The target was a cyclic diguanosine monophosphate-binding protein from Aquisalimonas: MAPSTERRQFSRIQFDSPARLNTAADTLDVRIVDISLKGVLVLLPETGTVSDAEQCRLDIPLTDELHIEMTLEAAHRRDQRVGFHCTHIDIESMGHLRRLVELNLGDADILRRELAEMADEGHASS

The starting design was a three-helix minibinder of 82 residues: SIEEIIKEIKKTKKEIENLFKISEEMKKEIEEAKKKGEDTKELEKELKVLNIKIIKLRMYLEELVKELKEEGGGEYLPILFN

Modelled complex:
Amino acid sequence: MAPSTERRQFSRIQFDSPARLNTAADTLDVRIVDISLKGVLVLLPETGTVSDAEQCRLDIPLTDELHIEMTLEAAHRRDQRVGFHCTHIDIESMGHLRRLVELNLGDADILRRELAEMADEGHASS
Amino acid sequence: SIEEIIKEIKKTKKEIENLFKISEEMKKEIEEAKKKGEDTKELEKELKVLNIKIIKLRMYLEELVKELKEEGGGEYLPILFN
């Protein structure tokens, strides 16, 4: 496995997007500051709060039909900025995020490989 | 029909490739602007919108490939993607 490929898929990208954060106490309208496959930095609304190590569910609606959903654990907070570790992400959301990260880095190696793999009838669906 | 699905696959694949080239160019423009100390906020917003569009088109292409296989046209896939 190539080290540069592994580093790139875990890269943090700046990603200013609205999102919804489901905490134990509330559903908060938040903004994403940056994101990677391993974690996300979130800007909470002025009155929002998240407890240390709290497990939260994040929904990023890129479009009406295209969502990235992540299960997160709060790791650190500085004012209204909370850093989360990603503890779970489903296969569809992971695919969307990988593609988004790669494209934001100016490369489409994953996209080109996936397009080529669609040609293989036996491998594309299962 | 199989013929119509094939036509749409070709169109969608070409569009994705064209948009990827534009996305790569925008990333280069953003990096150059950052070196000059310029504000890149609007360019990064546009890049985000473009990259989301590429992802949507990829999903659509995957659906077209699924439809082609369901119609019995899976044997055409190697040629369409080579």

The site lay mainly along a helical stretch of the target, where hydrophobic Leu103, Leu111, Leu115 and Met118 sat among charged Arg99, Arg112 and Glu114. Strand residues, including Phe15, Asp16, Leu62 and Leu66, extended it. Binder helix 1 lay against the region around the target's Gly106 loop, helix 2 ran from the strands to Met118, and helix 3 covered target Ala119.

All structures and binding effects here were computed, not measured. Each round made substitutions in the baseline, the best design up to that point, and was compared with it.

## Round 1: L47M and L61R

For the binder carrying L47M and L61R, predicted association with the target was strongly disfavored relative to the baseline. Both positions lay on helix 2, where Leu47 had grazed target Asn104 and Leu61 had rested against target Met118. The variant could not be placed reliably on the target, so its contacts were unknown. A charged arginine plausibly made a poor partner for the nonpolar methionine, but the two substitutions were not tested separately. Neither was kept.

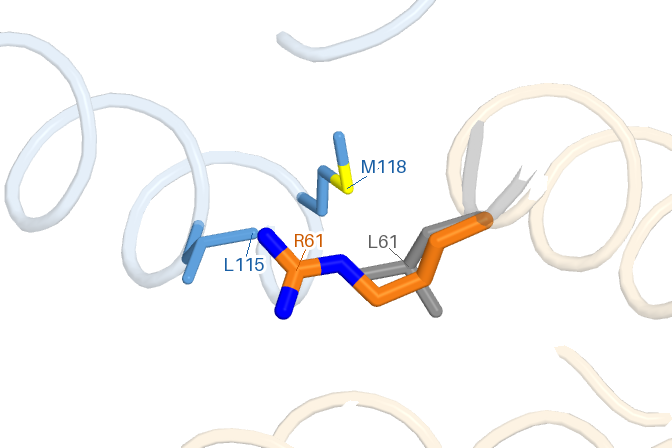
L61R is overlaid on the earlier pose near target Leu115 and Met118, with the old side chain gray, the new one orange and target residues blue. Throughout, dashed lines are the polar contacts of just the one model drawn; the text goes by what most predictions agree on, which may be fewer bonds.

## Round 2: K27E, E44L and L47A

The modelled effect of K27E, E44L and L47A was to weaken binding greatly. Lys27 on helix 1 had hydrogen-bonded to the backbone of target Asn104 and lain against Leu105 and Gly106. On helix 2, Glu44 and Leu47 had only brushed target Gln14 and Asn104, respectively. No dependable complex emerged. Lysine can donate a hydrogen bond to a backbone carbonyl and a glutamate carboxylate cannot, which made K27E a reasonable suspect, though an unproven one. The baseline stood.

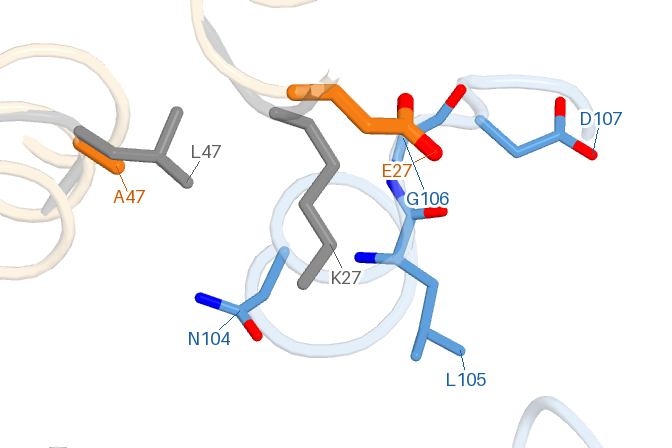
K27E and L47A are superimposed on the earlier pose beside target Asn104, Leu105, Gly106 and Asp107.

## Round 3: R58E

R58E in the binder was expected to lower affinity sharply. Arg58 on helix 2 had formed a salt bridge with target Glu114 and leaned on Leu111 and Arg99, despite sharing the latter's positive charge. The variant had no credible bound arrangement and was discarded. Reversing the charge probably exchanged repulsion from Arg99 for repulsion from Glu114, while shortening the side chain available for packing.

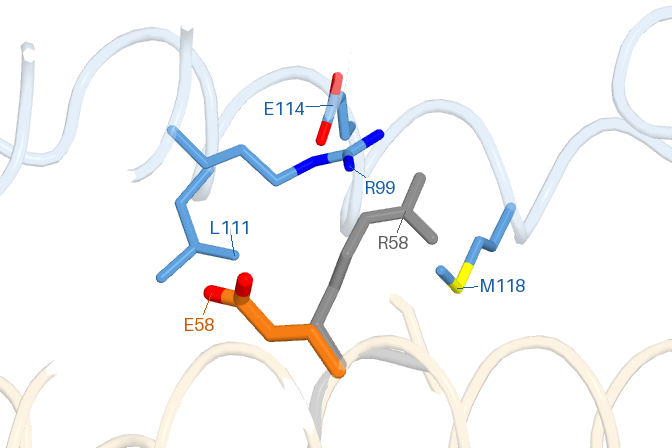
R58E is laid onto the earlier pose among target Arg99, Leu111, Glu114 and Met118.

## Round 4: S23N

With S23N, computed association was favored over the baseline. Ser23 on helix 1 had scarcely reached target Leu103, whereas Asn23 hydrogen-bonded to its backbone. The longer amide side chain apparently spanned a gap that the serine hydroxyl could not. Elsewhere, binder Ile16 came against target Leu115, and binder Lys69 gained a hydrogen bond to the backbone of target His123. S23N was carried forward.

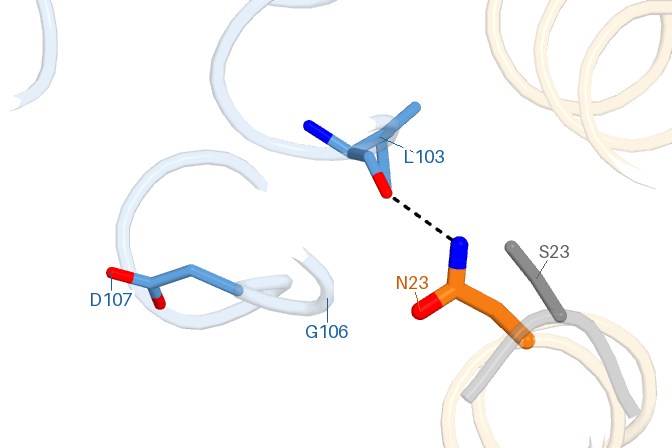
S23N is shown with target Leu103, Gly106 and Asp107.

## Round 5: G74K

G74K left predicted binding about as it was. On helix 3, Gly74 had skimmed target Glu121, and Lys74 made similarly faint contact with Gly122. Binder Lys69 gained a salt bridge with target Glu121 but lost its bond to the His123 backbone. Position 74 seemed too peripheral to matter much, and the changes at Lys69 may have offset each other. The baseline retained glycine.

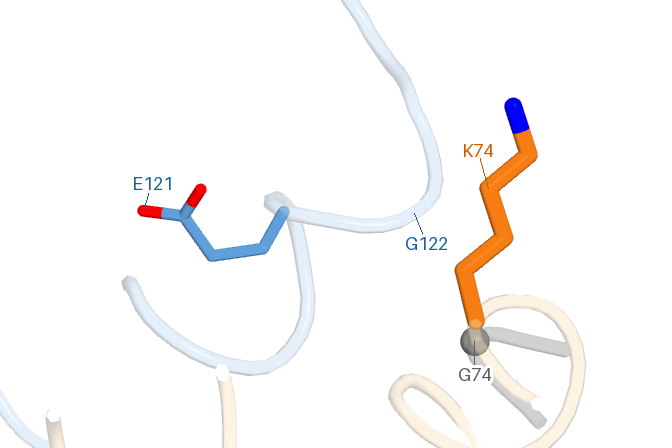
G74K appears beside target Glu121 and Gly122.

## Round 6: E24T and E75Q

E24T and E75Q were expected to leave affinity essentially intact. Position 24 on helix 1 had no persistent target contact with either side chain. On helix 3, a backbone hydrogen bond from Glu75 to target Glu121 disappeared. Binder Phe20 shifted from target Arg112 and Leu115 toward Leu103, and binder Ile16 also lost Leu115. The interface appeared to tolerate this rearrangement, but the pair was not adopted.

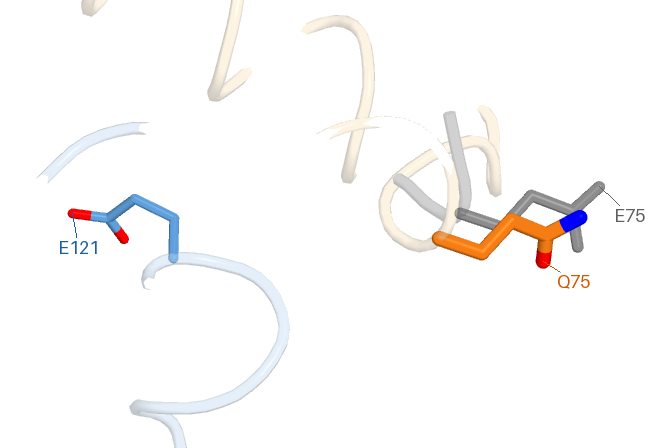
E75Q is shown next to target Glu121.

## Round 7: F20E

For the binder carrying F20E, modelled association was heavily disfavored. Phe20 on helix 1 had nestled against target Ala108, Leu111, Arg112 and Leu115. No trustworthy placement was found for the variant. Replacing a broad aromatic ring with a carboxylate probably removed hydrophobic packing and brought a strongly hydrated group to a largely nonpolar patch, a cost that nearby Arg112 did not appear to repay. Phe20 stayed.

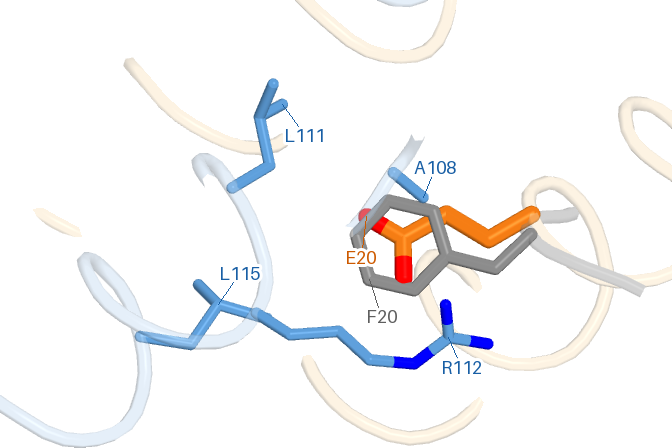
F20E is overlaid on the earlier pose with target Ala108, Leu111, Arg112 and Leu115.

## Round 8: E24D and E62M

Together, E24D and E62M weakened predicted binding severely. Glu24 on helix 1 had lacked a steady partner, while Glu62 on helix 2 had lain against target Met118 and Ser125. The new complex was too uncertain to interpret. Position 62 was the likelier cause, since position 24 had already tolerated threonine, but the old contacts did not explain so large a loss. Both substitutions were dropped.

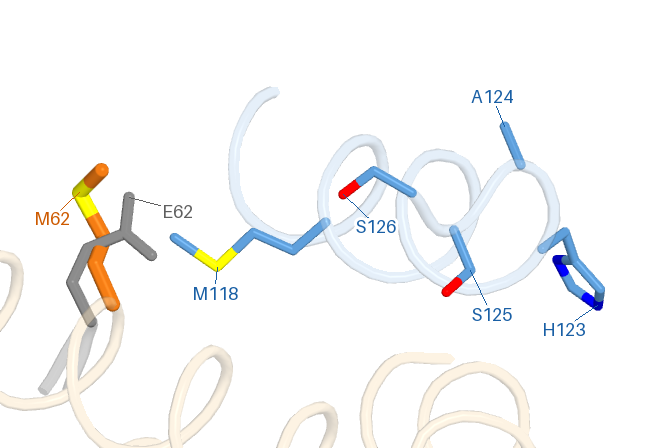
E62M is shown with target Met118 and His123 through Ser126.

## Round 9: F20R and K69R

F20R and K69R were expected to lower affinity. Binder Arg20 kept contact with target Ala108 and Leu111 but lost Arg112 and Leu115. On helix 2, Lys69 had bonded to the backbone of target Glu121 and His123, whereas Arg69 bonded to that of Met118. Binder Lys27 also moved its hydrogen bonding from target Asn104 to Leu103 and Gly106, giving up its packing on Leu105 and Gly106.

Arginine's hydrocarbon stem may have replaced part of the ring's packing, while its charge would have suited Arg112 poorly. The share due to K69R remained unresolved, and the baseline was unchanged.

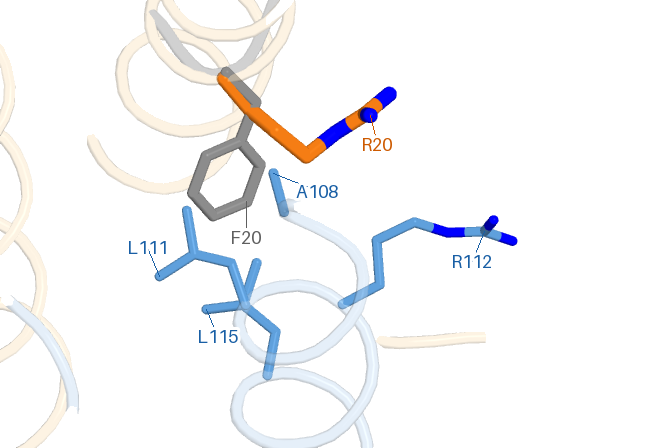
F20R is shown among target Ala108, Leu111, Arg112 and Leu115.

## Round 10: K56Y and L77I

With K56Y and L77I, computed association was far less favorable than for the baseline. Lys56 on helix 2 had lightly touched target Thr63 and Leu66, and Leu77 on helix 3 had covered target Ala119. The variant yielded no convincing binding mode and was set aside. A bulky tyrosine might have crowded the site, or beta-branched isoleucine might have disturbed helix 3, but the contacts could not settle this.

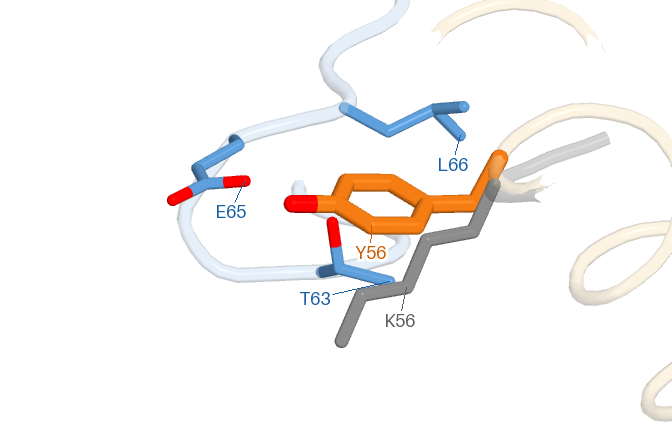
K56Y is superimposed on the earlier pose near target Thr63, Glu65 and Leu66.

## Round 11: N51E and E62R

The predicted effect of N51E and E62R was much weaker binding. On helix 2, Asn51 had met target Leu103, and Glu62 had met Met118 and Ser125. With no reliable structure for the variant, either substitution could have been responsible: one introduced charge beside a leucine, and the other reversed a charge on a helix that passed target Arg99. Neither was retained.

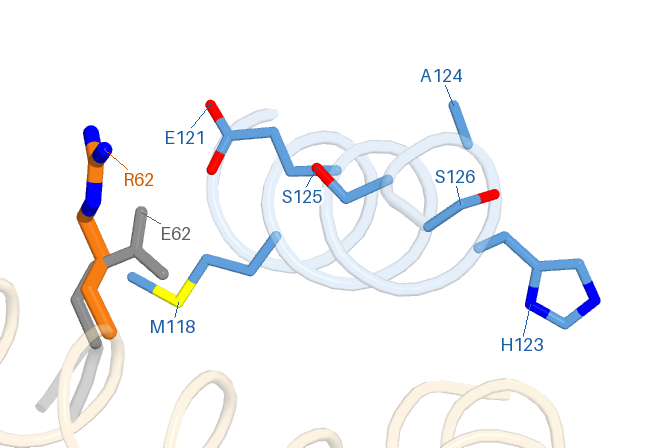
E62R appears with target Met118, Glu121 and His123 through Ser126.

## Round 12: P78Y

P78Y was expected to reduce affinity drastically. Pro78 on helix 3 had made only glancing contact with target Ala119, which did not explain why the variant could no longer be placed with confidence. Proline restricts the backbone, so it may have helped position binder Leu77 and Phe81, or tyrosine may simply have been too large. Proline remained.

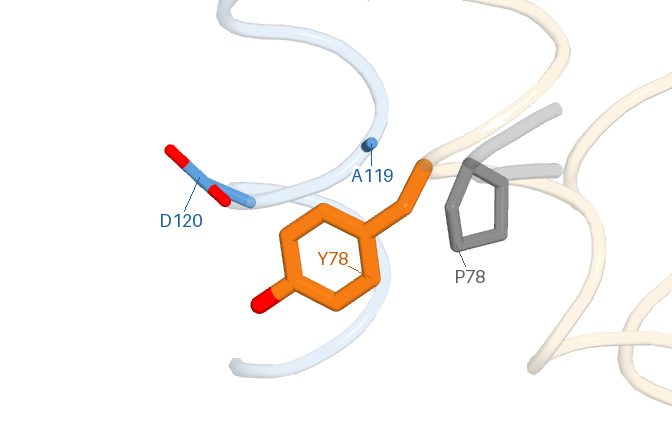
P78Y is shown beside target Ala119 and Asp120.

## Round 13: N23S and E62M

For the binder carrying N23S and E62M, predicted association was strongly disfavored. The pair removed the asparagine that bonded to target Leu103 and the glutamate that lay against Met118 and Ser125, and no well-defined complex resulted. Because N23S undid round 4, this variant was the starting design with E62M alone. That strengthened the suspicion about methionine at position 62, although losing Asn23 probably also contributed to the drop. The baseline held.

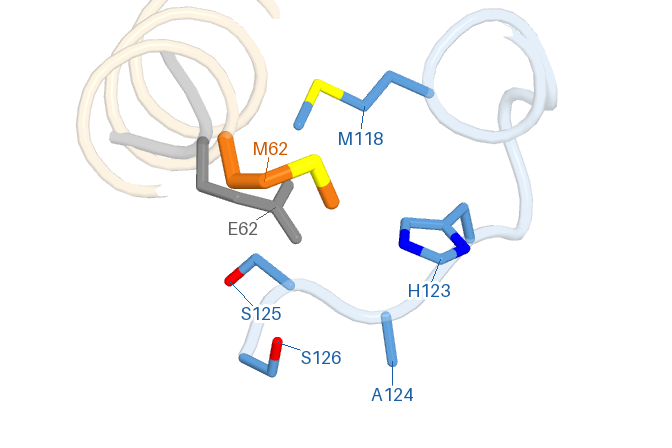
E62M is laid onto the earlier pose near target Met118 and His123 through Ser126.

## Round 14: K48Q and R58M

K48Q and R58M, both on helix 2, strengthened modelled binding. Gln48 preserved the lysine's packing against target Phe15 and its hydrogen bond to the Asp16 backbone. Met58 stayed against target Arg99 but gave up Met118 and the salt bridge with Glu114. Binder Glu62 gained a salt bridge with Arg99, and binder Lys27 rearranged as in round 9.

A neutral methionine could pack between Arg99 and Glu114 while repelling neither, which would account for its faring differently from glutamate in round 3. K48Q could also have contributed, however. Both entered the baseline.

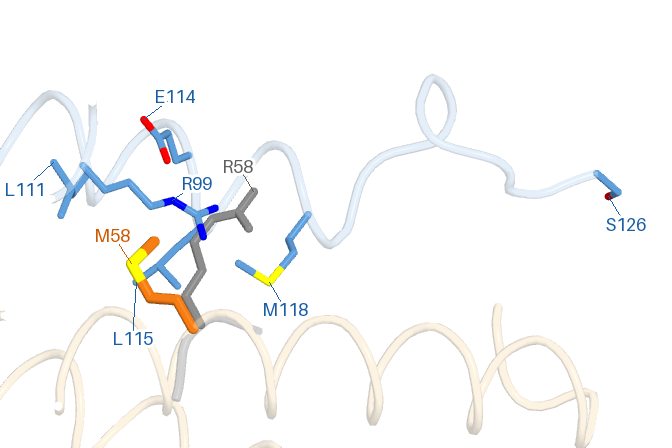
R58M is shown with target Arg99, Leu111, Glu114, Leu115 and Met118.

## Round 15: K21D, K56V and M59S

K21D, K56V and M59S were expected to raise affinity. On helix 1, Lys21 had had no lasting partner, whereas Asp21 formed a salt bridge with target Arg112. On helix 2, Val56 remained at the fringe of target Thr63 and Leu66. Met59 had packed against target Leu66 and His96, but Ser59 only grazed these and Arg99, and binder Ile55 now reached His96. The new charge pair offered a plausible explanation, and the smaller serine may have let Ile55 settle closer. No substitution was isolated, and all three were carried forward.

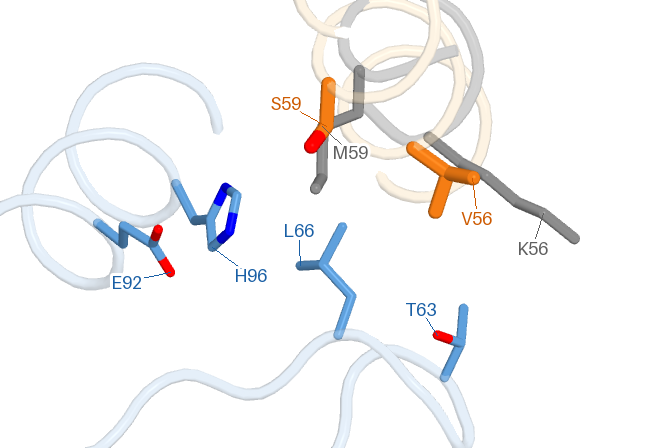
M59S and K56V appear with target Thr63, Leu66, Glu92 and His96.

## Round 16: Q48V

With Q48V, computed association was disfavored relative to the baseline. Val48 on helix 2 still touched target Phe15, but the hydrogen bond to the Asp16 backbone was gone. Lysine and glutamine had both supplied it, suggesting that this position benefited from a long side chain ending in a hydrogen-bond donor. Gln48 was kept.

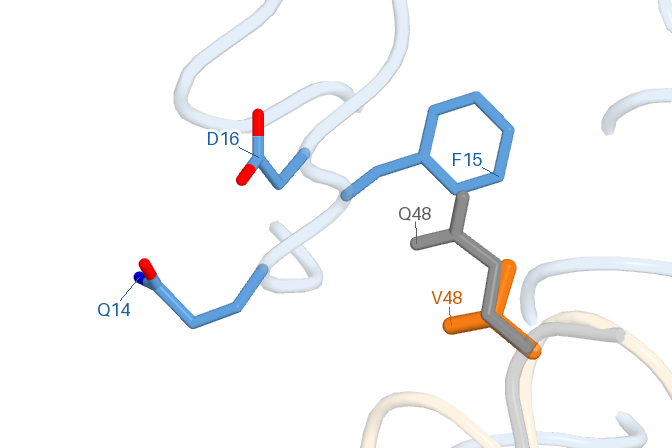
Q48V is shown beside target Gln14, Phe15 and Asp16.

## The resulting design

The best design came from round 15 and was predicted to bind far better than the start. It carried K21D, S23N, K48Q, K56V, R58M and M59S.

Its sequence was: SIEEIIKEIKKTKKEIENLFDINEEMKKEIEEAKKKGEDTKELEKELQVLNIKIIVLMSYLEELVKELKEEGGGEYLPILFN

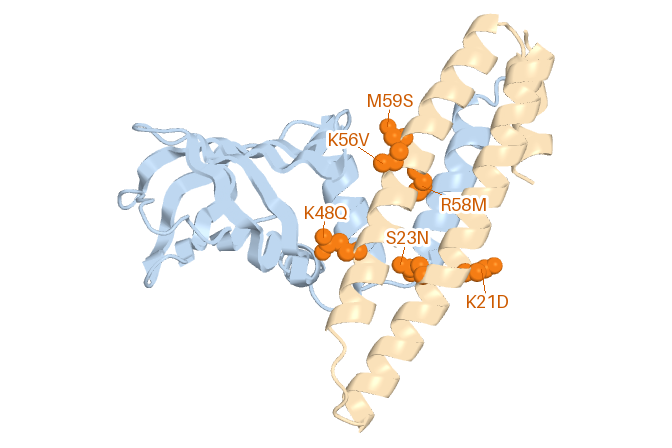
The whole final complex is shown with the target pale blue, the binder pale orange and the side chains that differ from the start as orange spheres.

## What the predictions favored

The predictions favored a nonpolar binder face along the target's helices. Aromatic Phe20 met target Leu103, Leu111 and Arg112, while binder Ile54 and Ile55 also gathered around Leu103. Binder Ile16, Leu61, Val65, Leu77 and Phe81 covered the target patch formed by Leu115, Met118 and Ala119. Of these binder positions, only 20 was varied alone, so the case for the others rested mainly on their contacts.

Around that face, the models preferred donors long enough to reach the target's backbone: Asn23 for Leu103, Lys27 for Leu103 and Gly106, and Gln48 for Asp16. The best design also paired binder acids with the target's arginines, placing Asp21 and Glu24 at Arg112 and Glu62 at Arg99, with neutral Met58 alongside.

The predictions argued against charge at position 20, glutamate at 58, valine at 48 and tyrosine in place of Pro78. With less certainty, because other substitutions came with them, they also discouraged replacing Glu62, reversing the charge of Lys27 and putting arginine at 61.